# Editing a minibinder against a Kribbella 4'-phosphopantetheinyl transferase superfamily protein

Target, a 4'-phosphopantetheinyl transferase superfamily protein from Kribbella: MPGLAVSVSYSQGLVAVAAAYGGLVGVDLEEVRARDFEGLAGRWFGVRELEWMSRQEDELVAFLQLWTGKEAVGKALGVGLGEAGLRREMPLDGGAVESVPGLVVTHLGWPDAVLAVAAPAGKVVVSRRSPTLDPPCARG

Starting minibinder: NAVEELIDTGSSNGGKIGTARIIFRTPKYTEKQKRLLRRRIARFAKKARKIPASEKNLARVMARFIRIMDDVYAQ

Modelled complex:
């Protein structure tokens, strides 16, 4: 019997865990930070992806949306992010992955972070959890 | 403090129904807590991949991930 699919992604301030039955799952989480993304995007991303990025208000966030999508798909497929993964055209602003039938990328917003989930078409249930107590500074 | 959102991404012809559940936490963890969290999440993820796939087991697994996050935060 196949087990549950599980994917995990961490950043400095966040953690995302995705799990699924009935198919694959991948999740990727990136903090929005100043970075030199233009060389990577220009080298690897497709013309449609580059054009879409250039039309967005925040080009860094657009880059991270595409990047996290590619990472999430690679995780779902179990193949990681190589040249093939970098060149895989993402659904612009989320949606079905043309090259992987049945797989859908969903983006979720968070202050100063971008998150992508790759999962079979169906229901994505998102639980956003905050600490139940604010820790005192001395816990540090 | 949990906020649950349902996103319908369509349905699969042929009876396949995919359900993904996501936990997204805004931690105010110390660096020690972050290391503990990563270790406990990774350990349980390995176990969870061996649990038979079903909606019931998915719900149980996600509840355990939530408990792990809460337990680490209470440290």
């Amino acid at each position: 019997m196949p087990g549950l699919a599980v994917s995990v992604s961490y950043s400095q301030g966040l953690v995302a865990v995705a799990a699924a039955y009935g198919g694959l799952v991948g999740v990727d989480l990136e903090e929005v930070r100043a970075r030199d993304f233009e060389g990577l995007a220009g080298r690897w991303f497709g013309v449609r992806e580059l054009e879409w990025m250039s039309r967005q208000e925040d080009e860094l966030v657009a880059f991270l949306q595409l990047w996290t999508g590619k990472e999430a798909v690679g995780k779902a497929l179990g193949v990681g992010l190589g040249e093939a993964g970098l060149r895989r055209e993402m659904p612009l602003d989320g949606g079905a992955v043309e090259s992987v039938p049945g797989l859908v990328v969903t983006h979720l917003g968070w202050p100063d972070a971008v998150l992508a989930v790759a999962a079979p078409a169906g229901k994505v249930v998102v639980s956003r959890r905050s600490p139940t107590l604010d820790p005192p500074c001395a816990r540090g | 403090n949990a906020v649950e959102e349902l996103i319908d991404t369509g349905s699969s012809n042929g009876g396949k129904i995919g359900t993904a559940r996501i936990i997204f936490r805004t931690p105010k963890y110390t660096e020690k807590q972050k290391r503990l969290l990563r270790r406990r999440i990774a350990r349980f993820a390995k176990k969870a991949r061996k649990i038979p796939a079903s909606e019931k087991n998915l719900a149980r697994v996600m509840a355990r991930f939530i408990r792990i996050m809460d337990d680490v935060y209470a440290q």

All structures and effects on binding described here were predicted by computer, not measured in a laboratory.

## A2D + I51T

The starting design was the first template. Its Ala2, in the first strand, rested against target Arg129, and loop residue Ile51 shared a backbone hydrogen bond with target Leu4. The predicted effect of A2D + I51T on affinity was negligible, and the template stayed.

Asp2 added a salt bridge to target Arg129, while binder Arg25 lost its packing there. Thr51 kept the backbone bond, which needs no particular side chain.

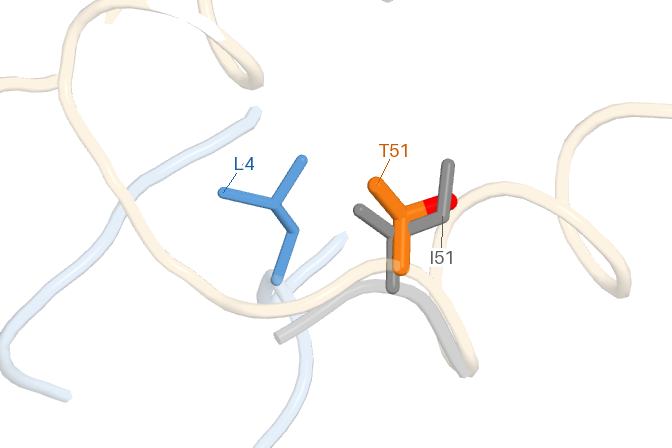
I51T beside target Leu4, with the old side chain gray, the new one orange and target residues blue. The close-ups each come from a single predicted structure, whose polar contacts are dashed; the text follows the consensus of the predictions, so the two can differ.

## I22V + A42V

Second-strand Ile22 lay against target Val117, Val124 and Val126; Ala42, in the first helix, grazed target Tyr10. For this mutant, modelled affinity stayed level, so neither edit was kept.

The shorter Val22 traded target Val124 and Val126 for Ala18 and retained its backbone bonds, apparently an even exchange. Val42 remained peripheral.

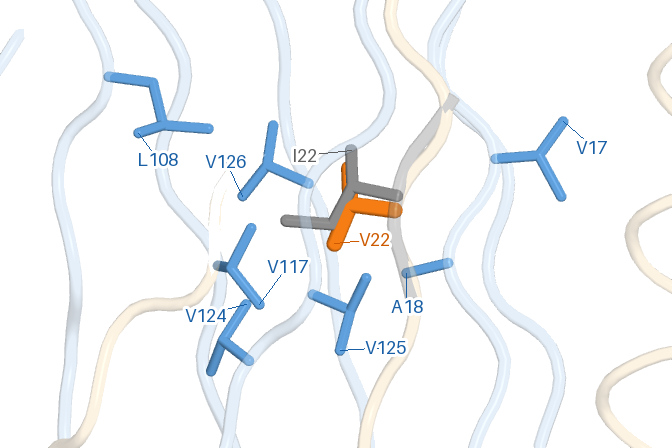
I22V among target Ala18, Val117, Val124 and Val126.

## R25D + T26I

Arg25, ending the second strand, bonded to the backbone of target Val15 but sat near the like-charged target Arg129. Thr26 touched target Leu14 and Trp110 and paired with Arg129's backbone. With both edits adopted, the target was predicted to be held more tightly, and this mutant became the template.

Asp25 took over Thr26's contacts, while Ile26 settled against target Gly13, Leu14 and Val15. The strand had evidently slipped by one residue, moving binder Arg21 into Ile22's hydrophobic site. Charge relief, new packing or the new alignment could each have helped.

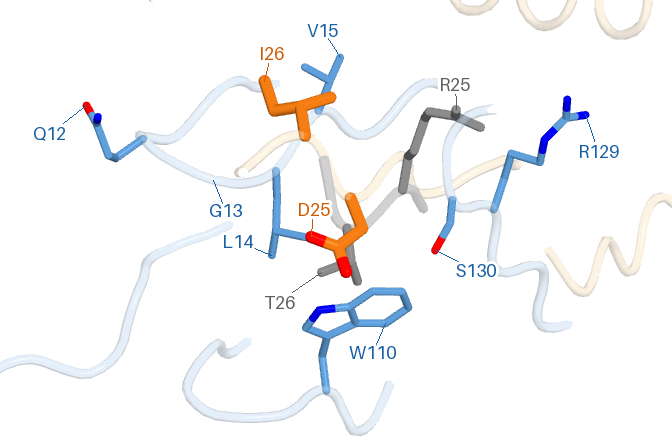
R25D + T26I near target Gly13, Leu14, Val15, Trp110 and Arg129.

## I22T + E55D

Ile22 now paired with the backbone of target Val17 and leaned on target Arg129. Glu55, in the second helix, touched target Tyr21. Incorporating I22T + E55D did not alter predicted affinity, and the template stood.

Thr22 hydrogen-bonded to target Ser127 and Arg129, and Asp55 to target Tyr21. Such bonds may only repay the cost of shedding water.

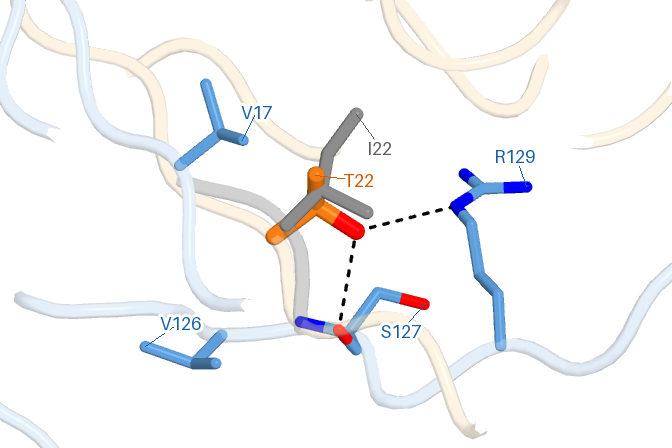
I22T with target Val17, Ser127 and Arg129.

## F65L + D70S

In the second helix, Phe65 covered target Val6 and Val17, while Asp70 made a salt bridge with target Arg129 and hydrogen bonds with target Thr132. Much weaker binding was computed for F65L + D70S, and both edits were dropped.

The binder shifted on the target. Leu65 reached the same valines, but Ser70 kept only a hydrogen bond to target Arg129. Reduced hydrophobic bulk, the missing charge, or both may have been responsible.

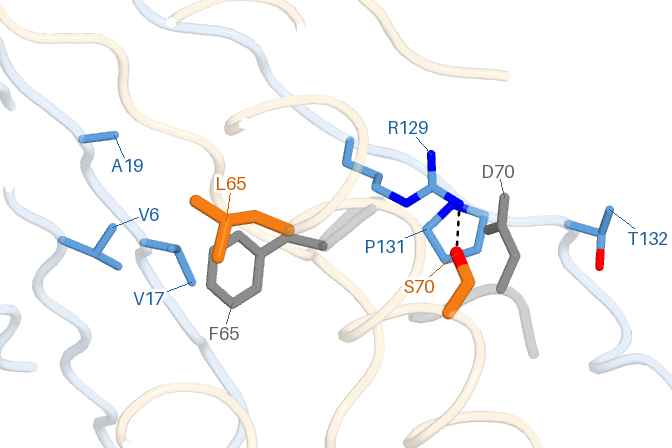
F65L + D70S with target Val6, Val17, Arg129 and Thr132.

## D8S

Asp8, in the first strand, had no lasting contact with the target. Once D8S was in the sequence, predicted affinity was essentially unchanged, as was the template.

Ser8 only skimmed target Lys123, Val124 and Val125, probably too lightly to matter.

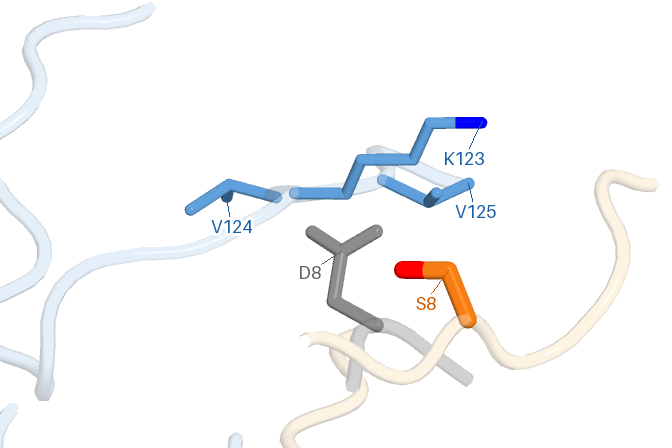
D8S near target Lys123, Val124 and Val125.

## V3E + P27S + M69A

First-strand Val3 brushed target Arg128, loop residue Pro27 brushed target Gly13, and Met69 in the second helix had no stable partner. The modelled effect on affinity was beneficial, and all three edits entered the template.

Glu3 formed a backbone hydrogen bond with target Arg128, and Ser27 with target Gly13; Ala69 stayed out of contact. Serine has the backbone NH that proline lacks, and glutamate suits an arginine-rich neighborhood, but no edit was tested alone.

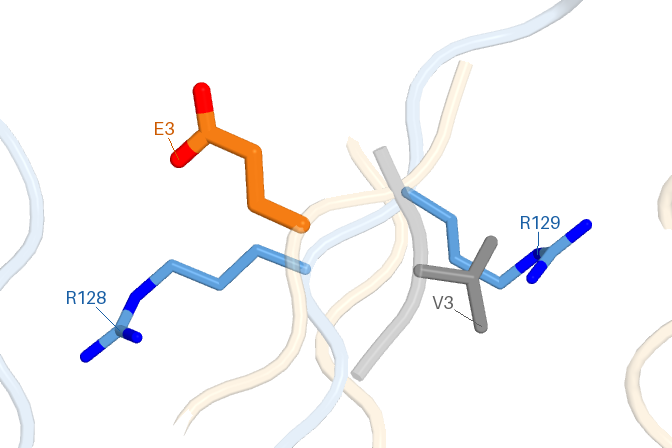
V3E beside target Arg128 and Arg129.

## E5Y

First-strand Glu5 paired with the backbone of target Val126 and formed a salt bridge with target Arg128. For the E5Y mutant, expected affinity stayed level with the template, which was retained.

Tyr5 lost both interactions and merely grazed target Ser127, and backbone bonds from binder Asn1 and Thr9 also disappeared. The contacts did not explain this tolerance.

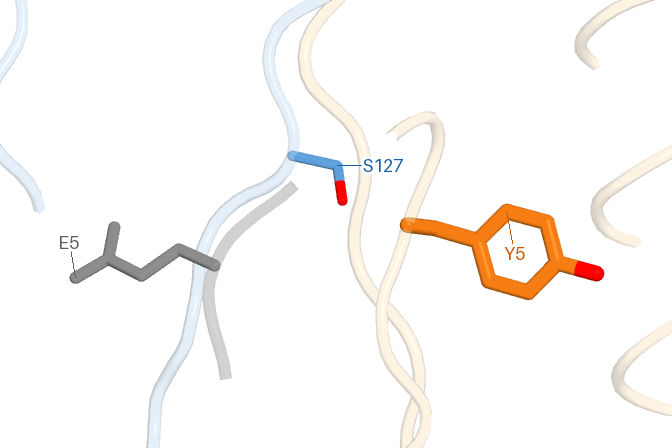
E5Y near target Ser127, with the old binder laid onto the new pose.

## S12P + R49F + S54A

Loop residue Ser12 lightly touched target Ala121, as Ser54 did target Leu4 and Tyr21. Arg49, in the first helix, lay against target Val6 and bonded to its backbone. With these edits in place, the target was predicted to be held far more weakly, and the mutant was discarded.

Phe49 left target Val6, Pro12 had no steady contact, and Ala54 bonded through its backbone to target Tyr21. Binder Gly10 lost its bond to target Gly122, and binder Leu58 its packing on target Leu4. A poorly seated ring or a proline-constrained loop might explain the loss.

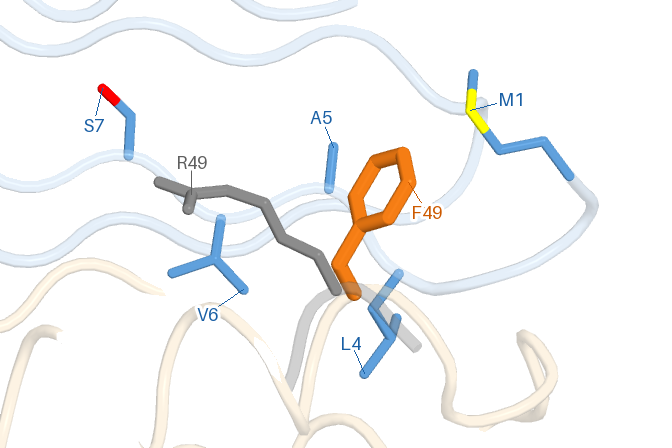
R49F near target Leu4, Ala5 and Val6.

## K28L

Loop residue Lys28 rested on target Pro131. Incorporating K28L left computed affinity about the same, so Lys28 stayed.

Leu28 also reached target Leu133, but extra hydrophobic contact on this loop seemed to count for little.

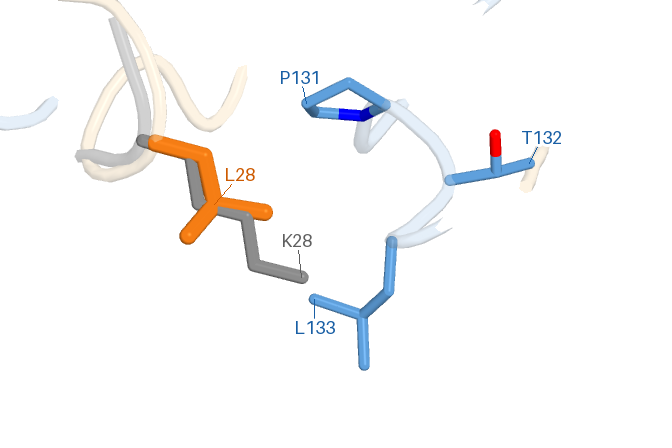
K28L with target Pro131 and Leu133.

## I7L + A48Y + A53V

First-strand Ile7 paired with target Val124 and touched target Val126. Ala48, in the first helix, skimmed target Leu4 and Val6, and loop residue Ala53 nestled against target Gly3, Leu4 and Tyr21. The computation gave much weaker binding for this mutant, which was set aside.

Leu7 kept its contacts. Tyr48 pressed on target Leu4 and Val6 and bonded to Val6's backbone, while binder Arg49 lost its bond there and Val53 lost target Leu4. Crowding near the target's N-terminus was a plausible cause, though no edit was isolated.

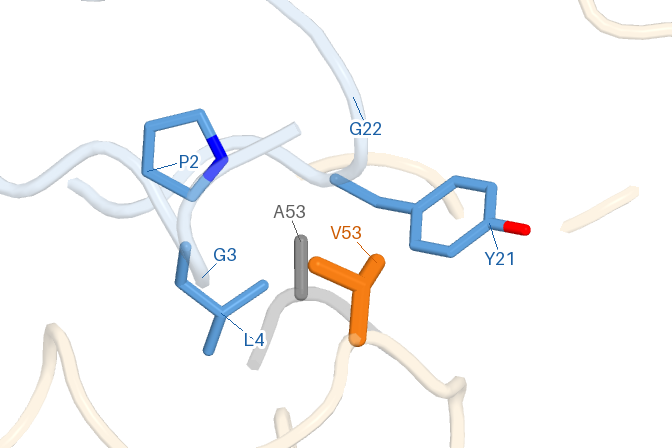
A53V with target Gly3, Leu4 and Tyr21.

## S27R

Loop residue Ser27 shared a backbone hydrogen bond with target Gly13. Once S27R was in the sequence, modelled affinity was much as before, and the template stood.

Arg27 touched target Gly13 without that bond, suggesting the bond was not essential.

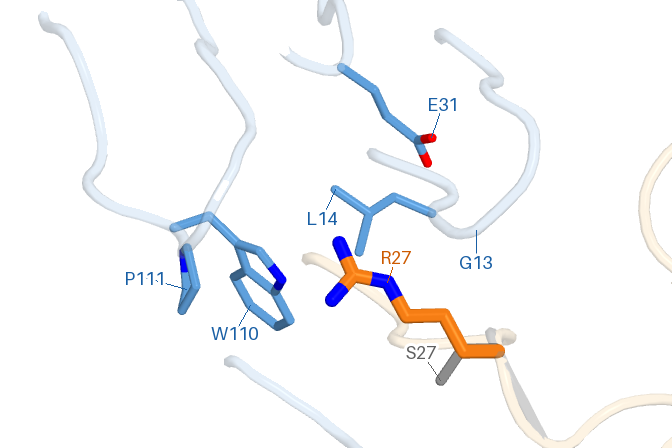
S27R near target Gly13, Leu14 and Trp110.

## A2E + R21K + A53D

Ala2 touched target Arg129, second-strand Arg21 lay against target Val117, Val124 and Val126, and Ala53 met target Gly3, Leu4 and Tyr21. No effect on affinity was expected from the model, and none of these edits was kept.

Glu2 formed a salt bridge with target Arg129, as Asp2 had. Asp53 preserved its neighbors and added bonds to target Pro2 and Gly22. Lys21 reached target Ala18 and Leu108 but still placed a charge in hydrophobic surroundings.

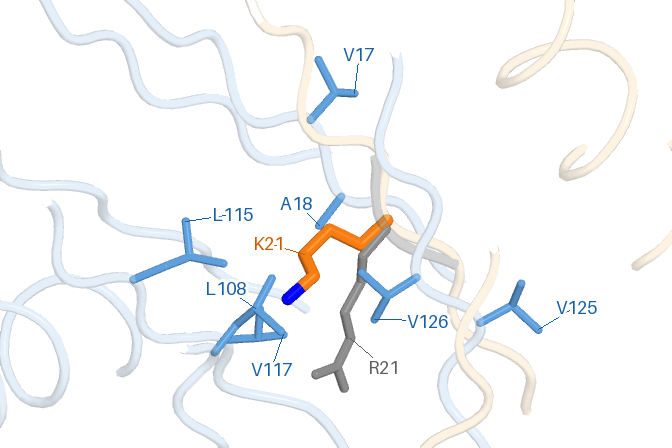
R21K among target Ala18, Leu108, Val117 and Val126.

## I17R + T19A + R49E

Loop residue Ile17 touched target Gly22 and Pro120, second-strand Thr19 touched target Ala20, and Arg49 held target Val6. For this mutant, predicted affinity stayed level, leaving the template in place.

Arg17 bonded to the backbone of target Gly22, and Ala19 added contact with target Val124. Glu49 lost the hydrogen bond but stayed against target Val6, so losing that bond alone probably did not explain the earlier R49F and A48Y mutants.

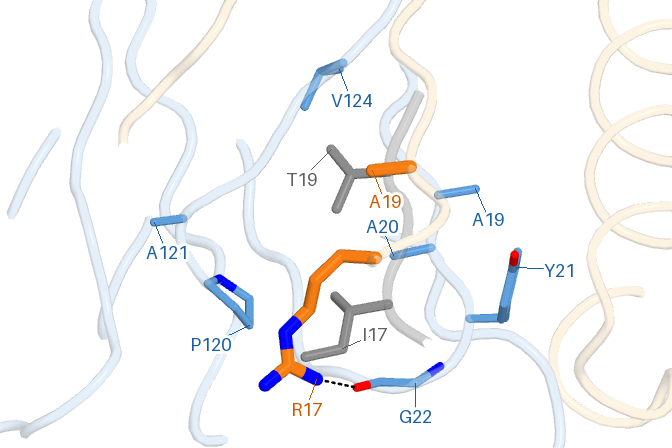
I17R + T19A near target Ala20, Gly22, Pro120 and Val124.

## S11M

Loop residue Ser11 only grazed target Ala121. With S11M adopted, the target was predicted to be held equally tightly, so serine remained.

Met11 came no closer, apparently finding no surface to cover.

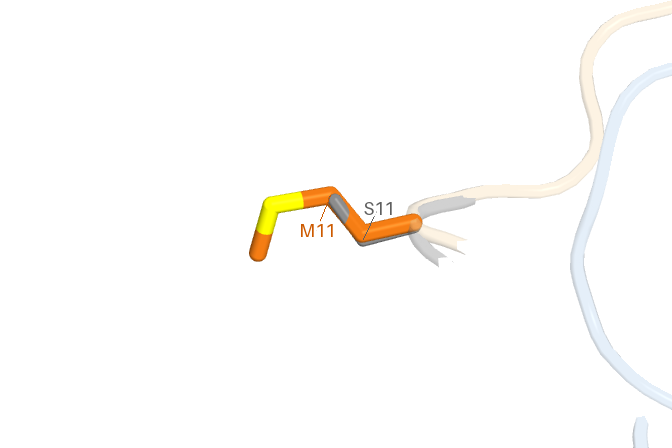
S11M, with no target residue close enough to be drawn.

## G18N

Loop residue Gly18 paired with the backbone of target Tyr21. Incorporating G18N made no appreciable difference to predicted affinity, and the edit was not carried forward.

Asn18 added bonds to target Ala121 and Lys123, but binder Gly10 lost its bond to target Gly122, perhaps offsetting them.

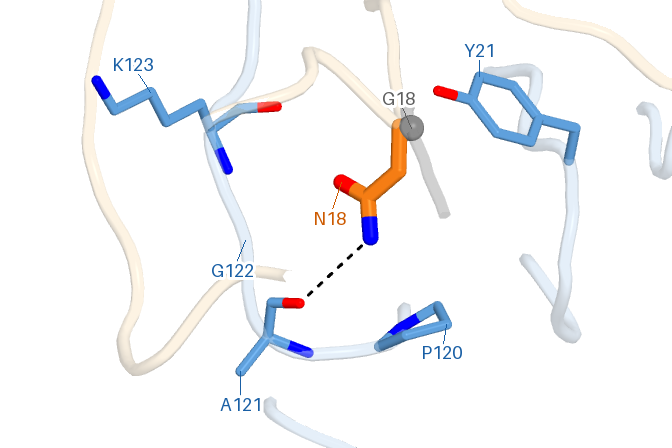
G18N with target Tyr21, Ala121 and Lys123.

## R21V

Arg21 lay against target Val117, Val124 and Val126, with backbone bonds to target Val125 and Ser127. Tighter binding was computed for R21V, and this mutant became the template.

Val21 kept the backbone bonds and fitted against target Ala18, Leu108 and Val117. Lys21 had reached those residues too, in a mutant with no predicted gain. The benefit therefore probably came from replacing a charged side chain with a compact, hydrophobic, strand-favoring one.

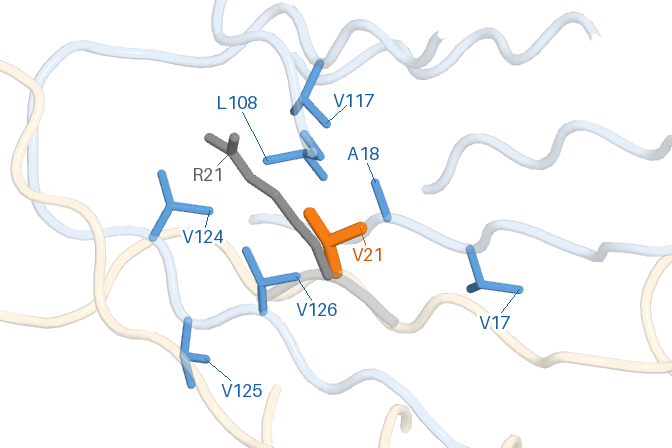
R21V among target Ala18, Leu108 and Val117.

## What the predictions favored

The best design carried V3E + R21V + R25D + T26I + P27S + M69A and was predicted to bind far better than the start, with a confidently modelled interface.

Final sequence: NAEEELIDTGSSNGGKIGTAVIIFDISKYTEKQKRLLRRRIARFAKKARKIPASEKNLARVMARFIRIADDVYAQ

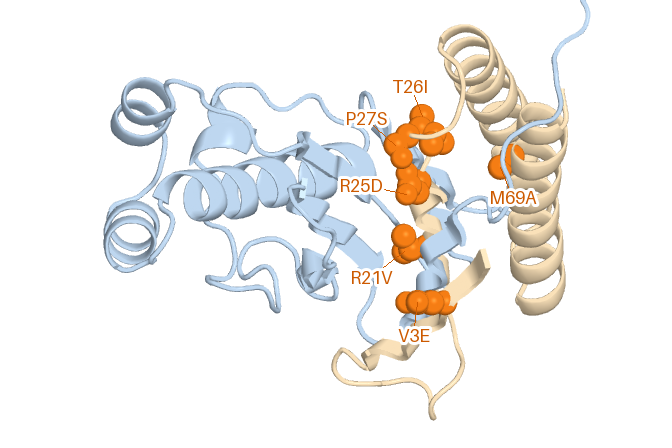
The final complex, with the target pale blue, the binder pale orange and side chains that differ from the start as orange spheres.

The predictions favored a binder built on backbone pairing. Its first strand ran along target Gly122 to Ser130, and its second bonded to target Val15 to Ala19 on one side and Val125 to Arg129 on the other.

The clearest side-chain preference was for a small hydrophobic residue at binder position 21, beside Ile23 on the target's Leu108, Trp110 and Leu115. Aspartate rather than arginine at 25 was favored together with isoleucine at 26, as was the combination of Glu3, Ser27 and Ala69. In the helices, binder Ile41, Leu58, Val61 and Phe65 supplied hydrophobic cover for target Leu4, Val6, Val8, Val17 and Ala19.

The combinations to avoid were those that shrank binder Phe65 and neutralized Asp70, or put aromatic rings at 48 or 49 alongside loop edits such as S12P or A53V. Extra salt bridges and hydrogen bonds at the margins generally brought no predicted gain.